# Designing a minibinder against a DddA-like deaminase toxin

The target is a DddA-like double-stranded DNA deaminase toxin from Streptomyces, possibly just one domain of it.

Target sequence: MAAVVGLGGGFGEADAELIGIVNKRLQKAGVLSGRSTSSRANDAEQKFAALMLRDGIKKADLHINNPEGPCKQRLGCDDVLSIILGNKRQLTAHWPDGNGGWESQPYGGAP

Starting binder: QSDYLVITIRFELDDDVSSESTIERLPDLLLIVLLEFAEMWRRWRRKSRKKNFRITNLTMEYSGNNITLTLRFVEQ

Folding the sequences together gives this model.
């Protein structure tokens, strides 16, 4: 199916749930105080980490064929992602190194 | 050289979570999150360019507690 992603009301509530998980993890870790929230909690990579927590995803490997990679574009280089995931879950981003291989950046802890 | 973006995600689920159950719960939300992530990467790559993207392929495979999701986006 070729889909144009629209933002419906149901999508809005699921999105809010993931943002809530992000903020709750940062509050528990002491990165945010009290009921403070992060202005970056709606970043896609943070919401994806929250999805891994919600749905029991232990490990994810993300390969993107973009040679710029997330770290070069200021996406995904945030220690916050590892804090959200904790020590039981790992997300690894992979991107081309320009020489036919792959670079990678893990976030989180073991599996 | 490619004029398209490909994202492949391989998931490993917790031992007590079935891939079929997860796939049933995830599809619209996961697709939306992945599309937002892909769009963010595309905008960063192209900086200030504003183009529509279309998913041309979505494949989902699973075996045991592993899921592989592949999305291909082309510039419109």
């Amino acid at each position: 199916m070729a889909a144009v992603v629209g933002l419906g009301g149901g999508f809005g509530e699921a999105d809010a749930e993931l943002i809530g998980i992000v903020n709750k993890r940062l509050q528990k870790a002491g990165v945010l105080s009290g009921r403070s929230t992060s202005s970056r909690a709606n970043d896609a990579e943070q919401k994806f980490a929250a999805l891994m927590l919600r749905d029991g995803i232990k490990k994810a490997d993300l390969h993107i064929n973009n040679p710029e990679g997330p770290c070069k574009q200021r996406l995904g280089c945030d220690d916050v992602l590892s804090i959200i995931l904790g020590n039981k879950r790992q997300l690894t981003a992979h991107w081309p190194d320009g020489n036919g291989g792959w670079e990678s950046q893990p976030y989180g802890g073991a599996p | 050289q490619s004029d398209y973006l490909v994202i492949t995600i391989r998931f490993e689920l917790d031992d007590d979570v079935s891939s079929e159950s997860t796939i049933e719960r995830l599809p619209d939300l996961l697709l939306i999150v992945l599309l937002e992530f892909a769009e963010m990467w595309r905008r960063w790559r192209r900086k200030s360019r504003k183009k529509n993207f279309r998913i041309t392929n979505l494949t989902m495979e699973y075996s045991g507690n592993n899921i592989t999701l592949t999305l291909r986006f082309v510039e419109q």

All structures and binding effects here are computed rather than measured, and may be mistaken.

## The first helix and the strands

Basically, W41F+W44Q leaves predicted binding where it is, so the starting design remains the reference. The binder's Trp41 lies against target Ile64, Asn66, Gly69 and Pro70, and the smaller Phe keeps only Ile64 as the pose shifts. Gln44 trades tryptophan's packing on target Arg74 for hydrogen bonds to Asn66 and Glu68, which may offset the loss.

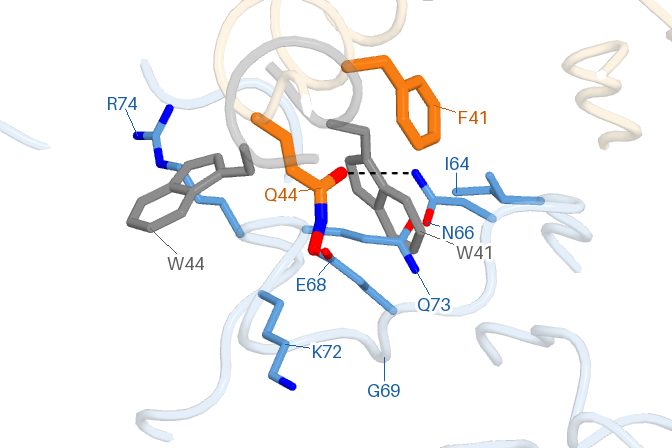
W41F+W44Q near target Ile64, Asn66, Glu68 and Arg74, with old side chains gray, new ones orange and target residues blue. In every panel, a dashed line is a polar contact in that particular model; the description keeps to bonds found in a majority of the models.

After I9V, the predicted affinity is about the same, and the reference stands. Shortening this side chain on the binder's first strand gives up target Leu62 but keeps Phe48, apparently enough hydrophobic contact here.

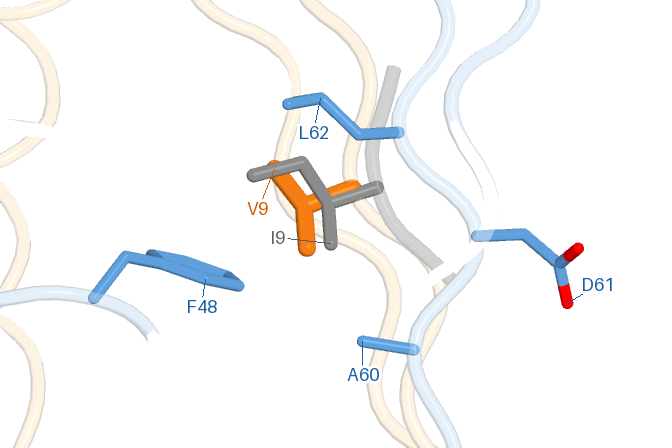
I9V beside target Phe48 and Leu62.

The V6F+I9Q form is predicted to grip the target far less tightly, and is dropped. In the reference, binder Val6 pairs its backbone with target Asn65 while Ile9 rests on Phe48 and Leu62; the variant has no dependable docking arrangement. I suspect the polar amide against hydrophobic side chains, but the bulky Phe6 could equally be responsible.

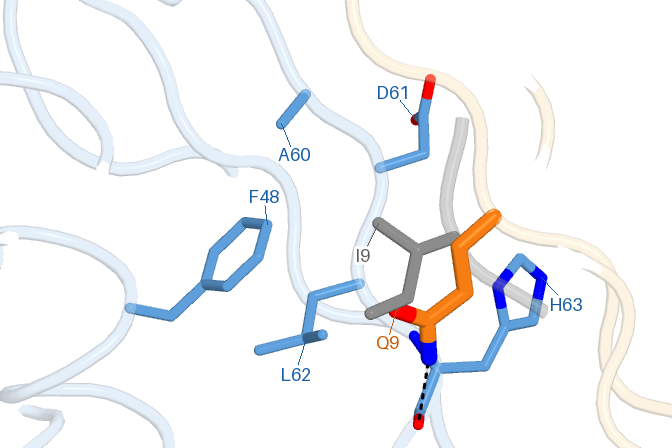
I9Q near target Phe48 and Leu62.

In silico, the F53V variant's affinity is on par with the reference, which is retained. Position 53 is on the binder's second strand, and neither side chain holds a contact with the target in this pose.

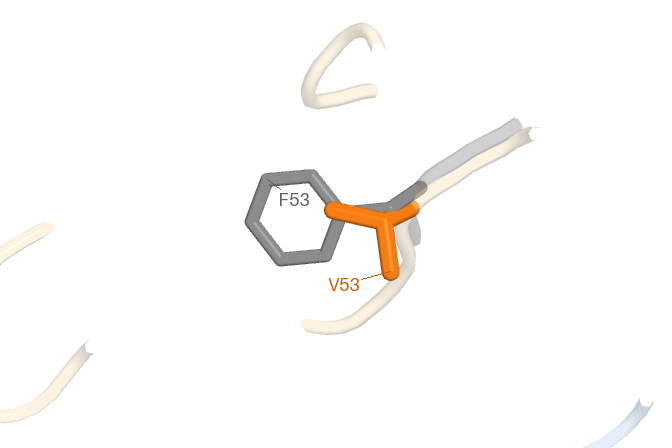
F53V, with no target residue near enough to draw.

Basically, F11Q pushes predicted binding sharply downward, and is discarded. The binder's Phe11 sits against target Phe48, Ile57 and Ala60, and with Gln the complex cannot be modelled reliably. This single mutation suggests that the patch needs a hydrophobic partner, probably because burying an amide there costs its hydrogen bonds to water.

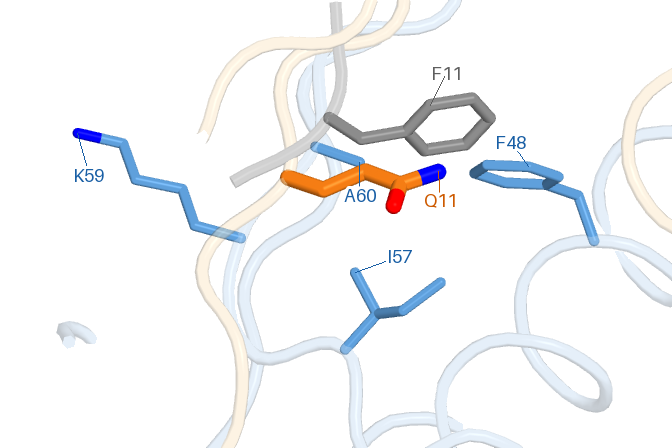
F11Q facing target Phe48, Ile57 and Ala60.

## The loop and the helix face

After D15E+W41Q, the computed affinity is essentially unchanged, as is the reference. In the binder's loop, Glu15 loses the salt bridge that Asp made with target Lys58. Gln41 gives up target Gly69 and Pro70, but still touches Ile64 and Asn66 and adds a hydrogen bond to the latter. This partly polar site seems not to require an aromatic ring.

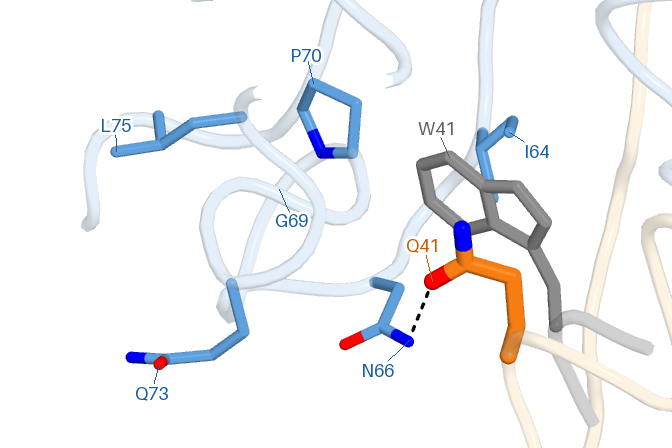
W41Q among target Ile64, Asn66, Gly69 and Pro70.

The L29F+M40F form is predicted to grip about as tightly as the reference, and is not kept. On the binder's helix, Phe29 retains target Leu51 and exchanges Ala14 for Ile57, while Phe40, like the methionine, only grazes Ala44 and Glu45. The pose shifts, bringing binder Leu31 and Leu35 onto target Phe11 and loosening contacts farther along the helix. The extra bulk seems merely to redistribute the packing.

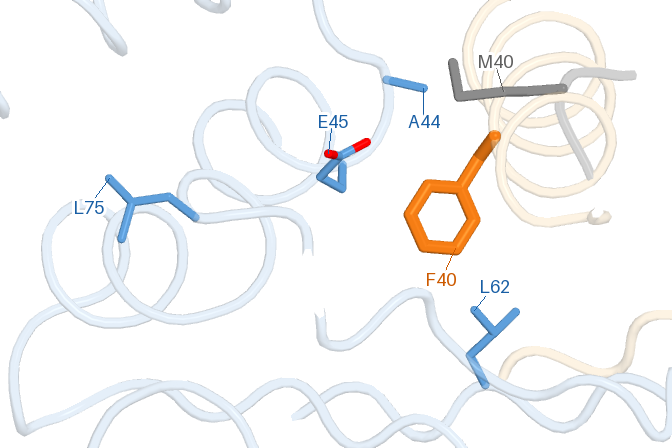
M40F near target Ala44, Glu45 and Leu62.

In silico, the E12A+I55P variant's affinity declines relative to the reference, so it is set aside. Binder Glu12 pairs its backbone with target Lys58 and Lys59 and forms a salt bridge to Lys58; Ala12 loses all of this, and its neighbours slip off target Phe48 and Ile57. Position 55 makes no lasting target contact, but proline lacks a backbone NH and could distort the binder's second strand. Either mutation may contribute.

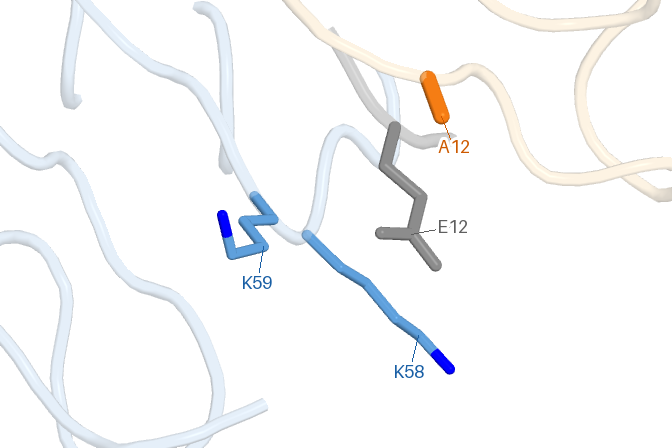
E12A opposite target Lys58 and Lys59.

Basically, L5D+F37N pushes modelled binding downward, and the reference stays. Binder Asp5 gains a hydrogen bond to target Asn66, which leucine only brushed. Asn37, however, abandons phenylalanine's packing on target Ala44, Glu45, Leu62 and Ile64. A small polar group on that largely hydrophobic surface is a plausible cause, though the mutations are not separated.

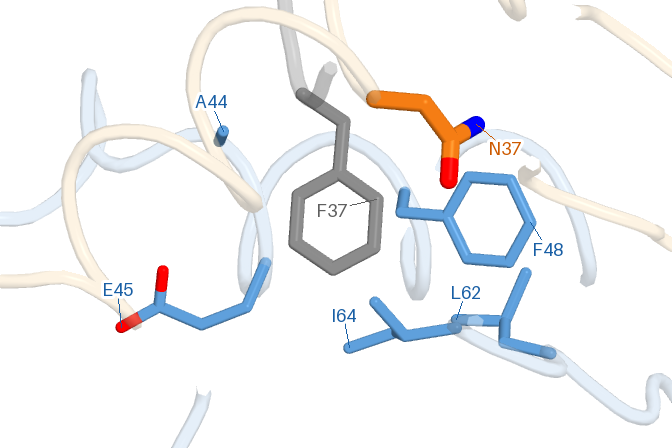
F37N near target Ala44, Glu45, Leu62 and Ile64.

After M40L+W41Y, the expected affinity is much the same, and neither mutation is adopted. Binder position 40 remains at the fringe of the contact. Tyr41 keeps target Ile64 and replaces tryptophan's other contacts with packing and a hydrogen bond at Gln73. Every residue tried at 41 reaches Ile64, which may explain the tolerance.

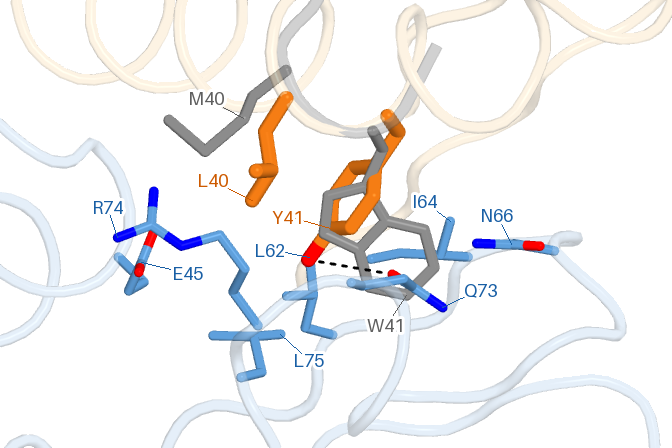
M40L+W41Y near target Glu45, Ile64 and Gln73.

## Along the paired strand and its neighbours

The V6D form is predicted to grip the target more tightly, and becomes the reference. Binder Asp6 keeps the backbone pairing with target Asn65 but sheds valine's other contacts there, so its own interactions do not explain the gain. The accompanying pose shift might: binder Leu5 now packs on target Ile64, and Phe53 pairs with target Val5 and packs on Leu7, although Trp44 leaves target Arg74.

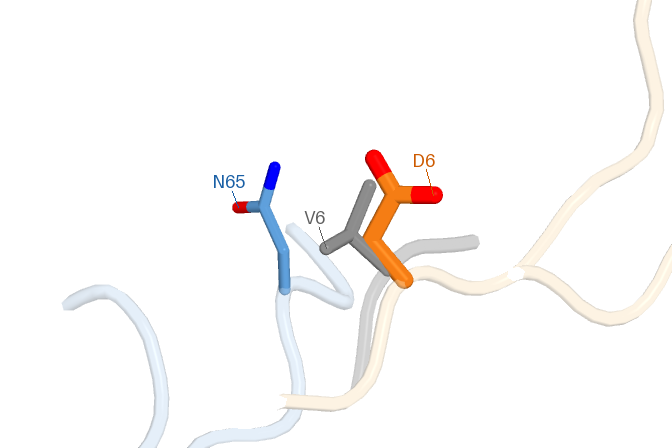
V6D beside target Asn65.

In silico, the I32L+F37V variant's affinity matches the new reference, which stands. Binder Leu32 touches target Phe11 just as isoleucine does. Val37 loses target Glu45 and Leu62, while binder Met40 picks up Ala44 and binder Arg43 forms a salt bridge with target Asp43. A large ring at 37 is evidently dispensable in this setting, perhaps because neighbours compensate.

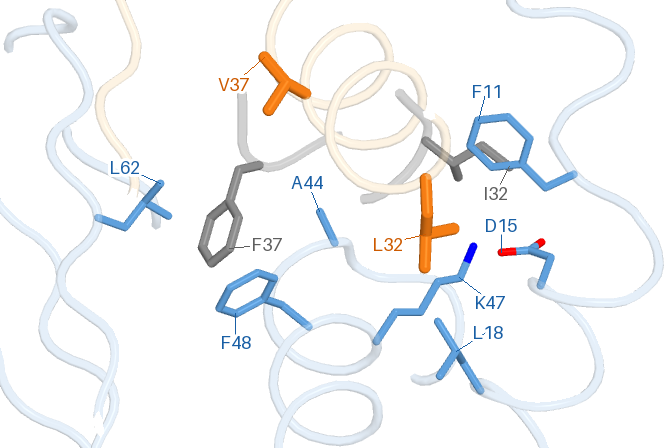
I32L+F37V near target Phe11, Phe48 and Leu62.

Basically, D15E+R54K moves predicted binding neither up nor down, and is not retained. Both mutations conserve charge. Binder Glu15 loses an already faint contact with target Lys58, and Lys54 lets go of target Ala2. The salt bridge from binder Glu12 and the backbone pairing of binder Phe53 also disappear, so neither looks essential alone.

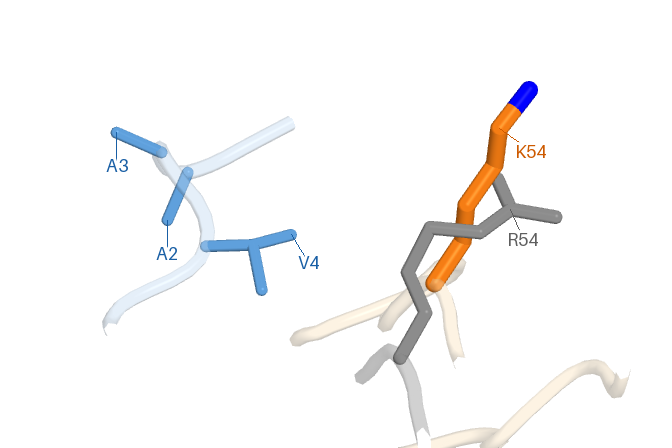
R54K near target Ala2, Ala3 and Val4.

After L5F+F11V, the predicted affinity is higher, and both mutations join V6D in the reference. Binder Phe5 keeps target Asn65 and Asn66 but loses Ile64; Val11 keeps Phe48 and Ile57 but loses Ala60. The pose shifts again: binder Asp28 reaches target Leu51, Asp15 forms a salt bridge with target Lys58, and Phe53 disengages. I cannot apportion the credit, but set against F11Q, this suggests that position 11 needs hydrophobicity more than size.

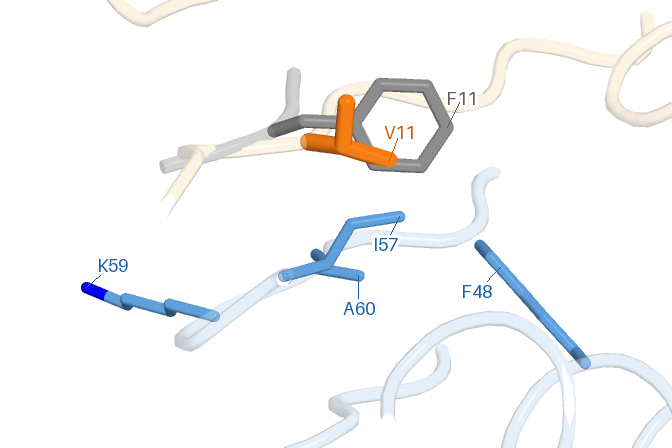
F11V against target Phe48 and Ile57, with Ala60 nearby.

## The helix and the end of the strand

The R25Y+L34Y form is predicted to grip far less tightly, and is rejected. Binder Arg25 only skims target Asp55, and Leu34 skims Met1 and Ala3; neither tyrosine finds a stable partner. The binder repositions, taking its Val11 off target Phe48, Asp28 off Leu51 and Leu31 off Ala14. The rings may disturb how the helix sits, with new contacts from binder Leu35 and Trp44 failing to compensate.

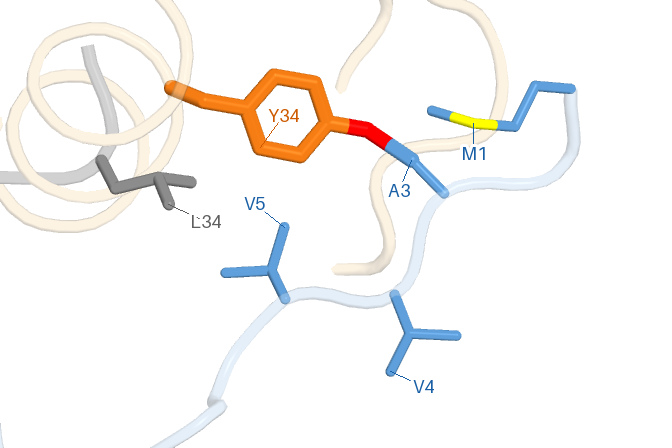
L34Y near target Met1 and Ala3, with the old binder superposed on the new pose.

In silico, the E12Q+L30W variant's affinity falls below that of the reference, which is kept. Binder Gln12 preserves the backbone pairing but loses the packing and salt bridge at target Lys58. Trp30 loses leucine's slight contact with target Phe11, and in the shifted pose binder Val11 again leaves Phe48. Both replacements of Glu12 accompany a decline, but each comes with another mutation, so the role of its charge is unproven.

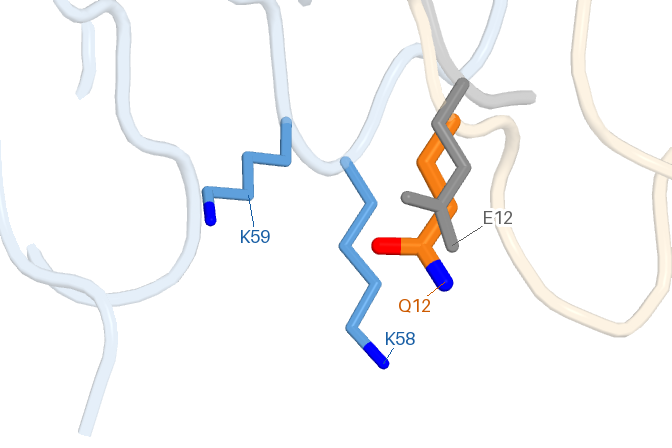
E12Q opposite target Lys58 and Lys59.

Basically, I9V+L13F pushes predicted binding upward, and this variant becomes the reference. Binder Val9 holds target Phe48 as isoleucine does, while Phe13 packs on Ile57, which leucine scarcely reached. Binder Ile7 also gains target Ile64, although binder Asp15 loses its salt bridge. Since I9V alone was neutral earlier, the added hydrophobic contact at 13 is the likelier contributor, but that comparison involved a different background.

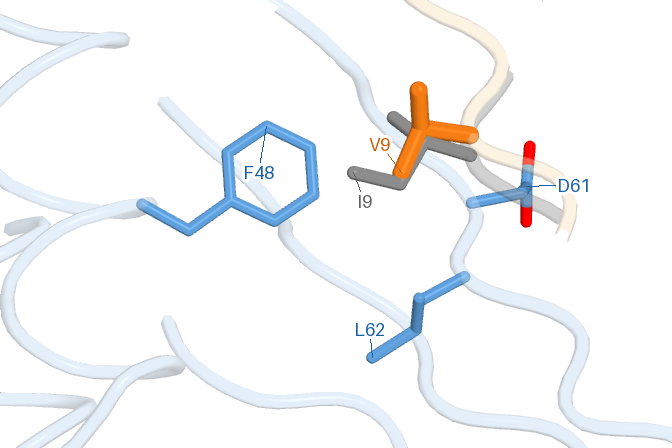
I9V beside target Phe48 and Leu62.

After R25N+I32F, the modelled affinity is about level, and the reference holds. Binder Asn25 still touches target Asp55 but forfeits arginine's salt bridge. Phe32 keeps target Phe48, leaves Lys47, and spreads onto Phe11, Ala44, Glu45 and Leu62. Meanwhile binder Val9 and Val11 come off Phe48, so the ring may be taking over packing rather than adding to it.

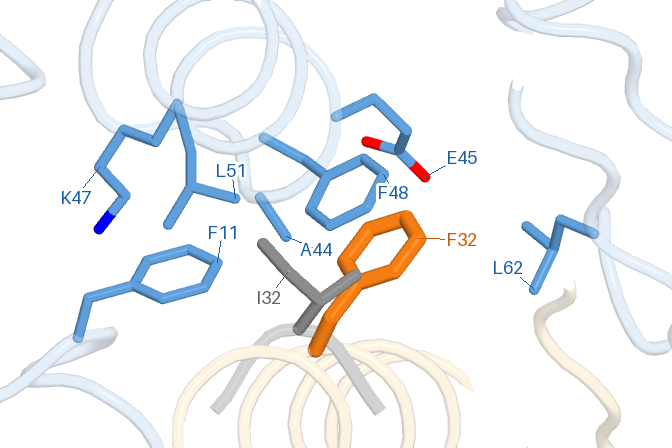
I32F among target Phe11, Ala44, Phe48 and Leu62.

## The interface as a whole

The best design carries L5F+V6D+I9V+F11V+L13F, all on the first strand. It is predicted to bind far better than the starting design, with a confidently modelled interface.

Final binder: QSDYFDITVRVEFDDDVSSESTIERLPDLLLIVLLEFAEMWRRWRRKSRKKNFRITNLTMEYSGNNITLTLRFVEQ

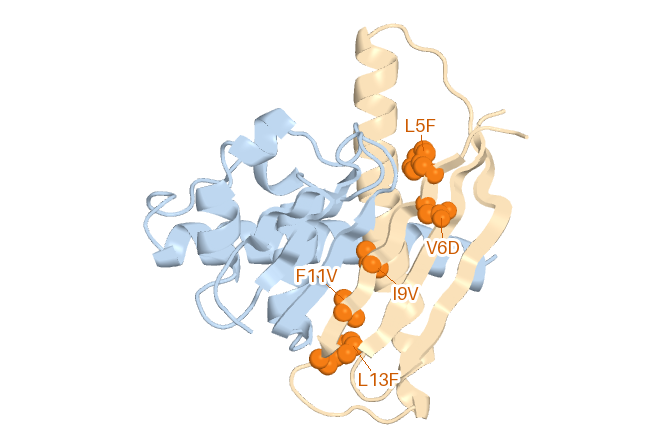
The final complex, with the target pale blue, the binder pale orange and side chains that differ from the start as orange spheres.

The predictions favor a binder that extends the target's sheet. Binder positions 6, 8, 10, 12 and 14 make backbone hydrogen bonds along the stretch from target Asn65 to Gly56. Between them, positions 7, 9, 11 and 13 present hydrophobic side chains to target Ile64, Phe48 and Ile57. Valine suffices at 9 and 11, alongside phenylalanine at 13. Aspartate is favored over valine at 6, and phenylalanine is accommodated at 5.

The helix adds hydrophobic contacts, with binder Leu30, Leu31, Ile32, Leu35 and Met40 covering target Phe11, Ala14, Phe48, Ala44 and Ile64, respectively. Around the edges, binder Glu12, Asp14 and Arg25 complement target Lys58, Arg89 and Asp55, though individual salt bridges can come and go without a predicted penalty. Position 41 tolerated both aromatic and polar residues in the early designs.

The clearest thing to avoid is a polar residue such as glutamine at binder position 11, against the target's Phe48 patch. With less certainty, since they come from paired mutations, the predictions also disfavor Gln at 9, Phe at 6, Asp at 5 with Asn at 37, replacing Glu12, proline in the second strand, and large rings at 25, 30 or 34.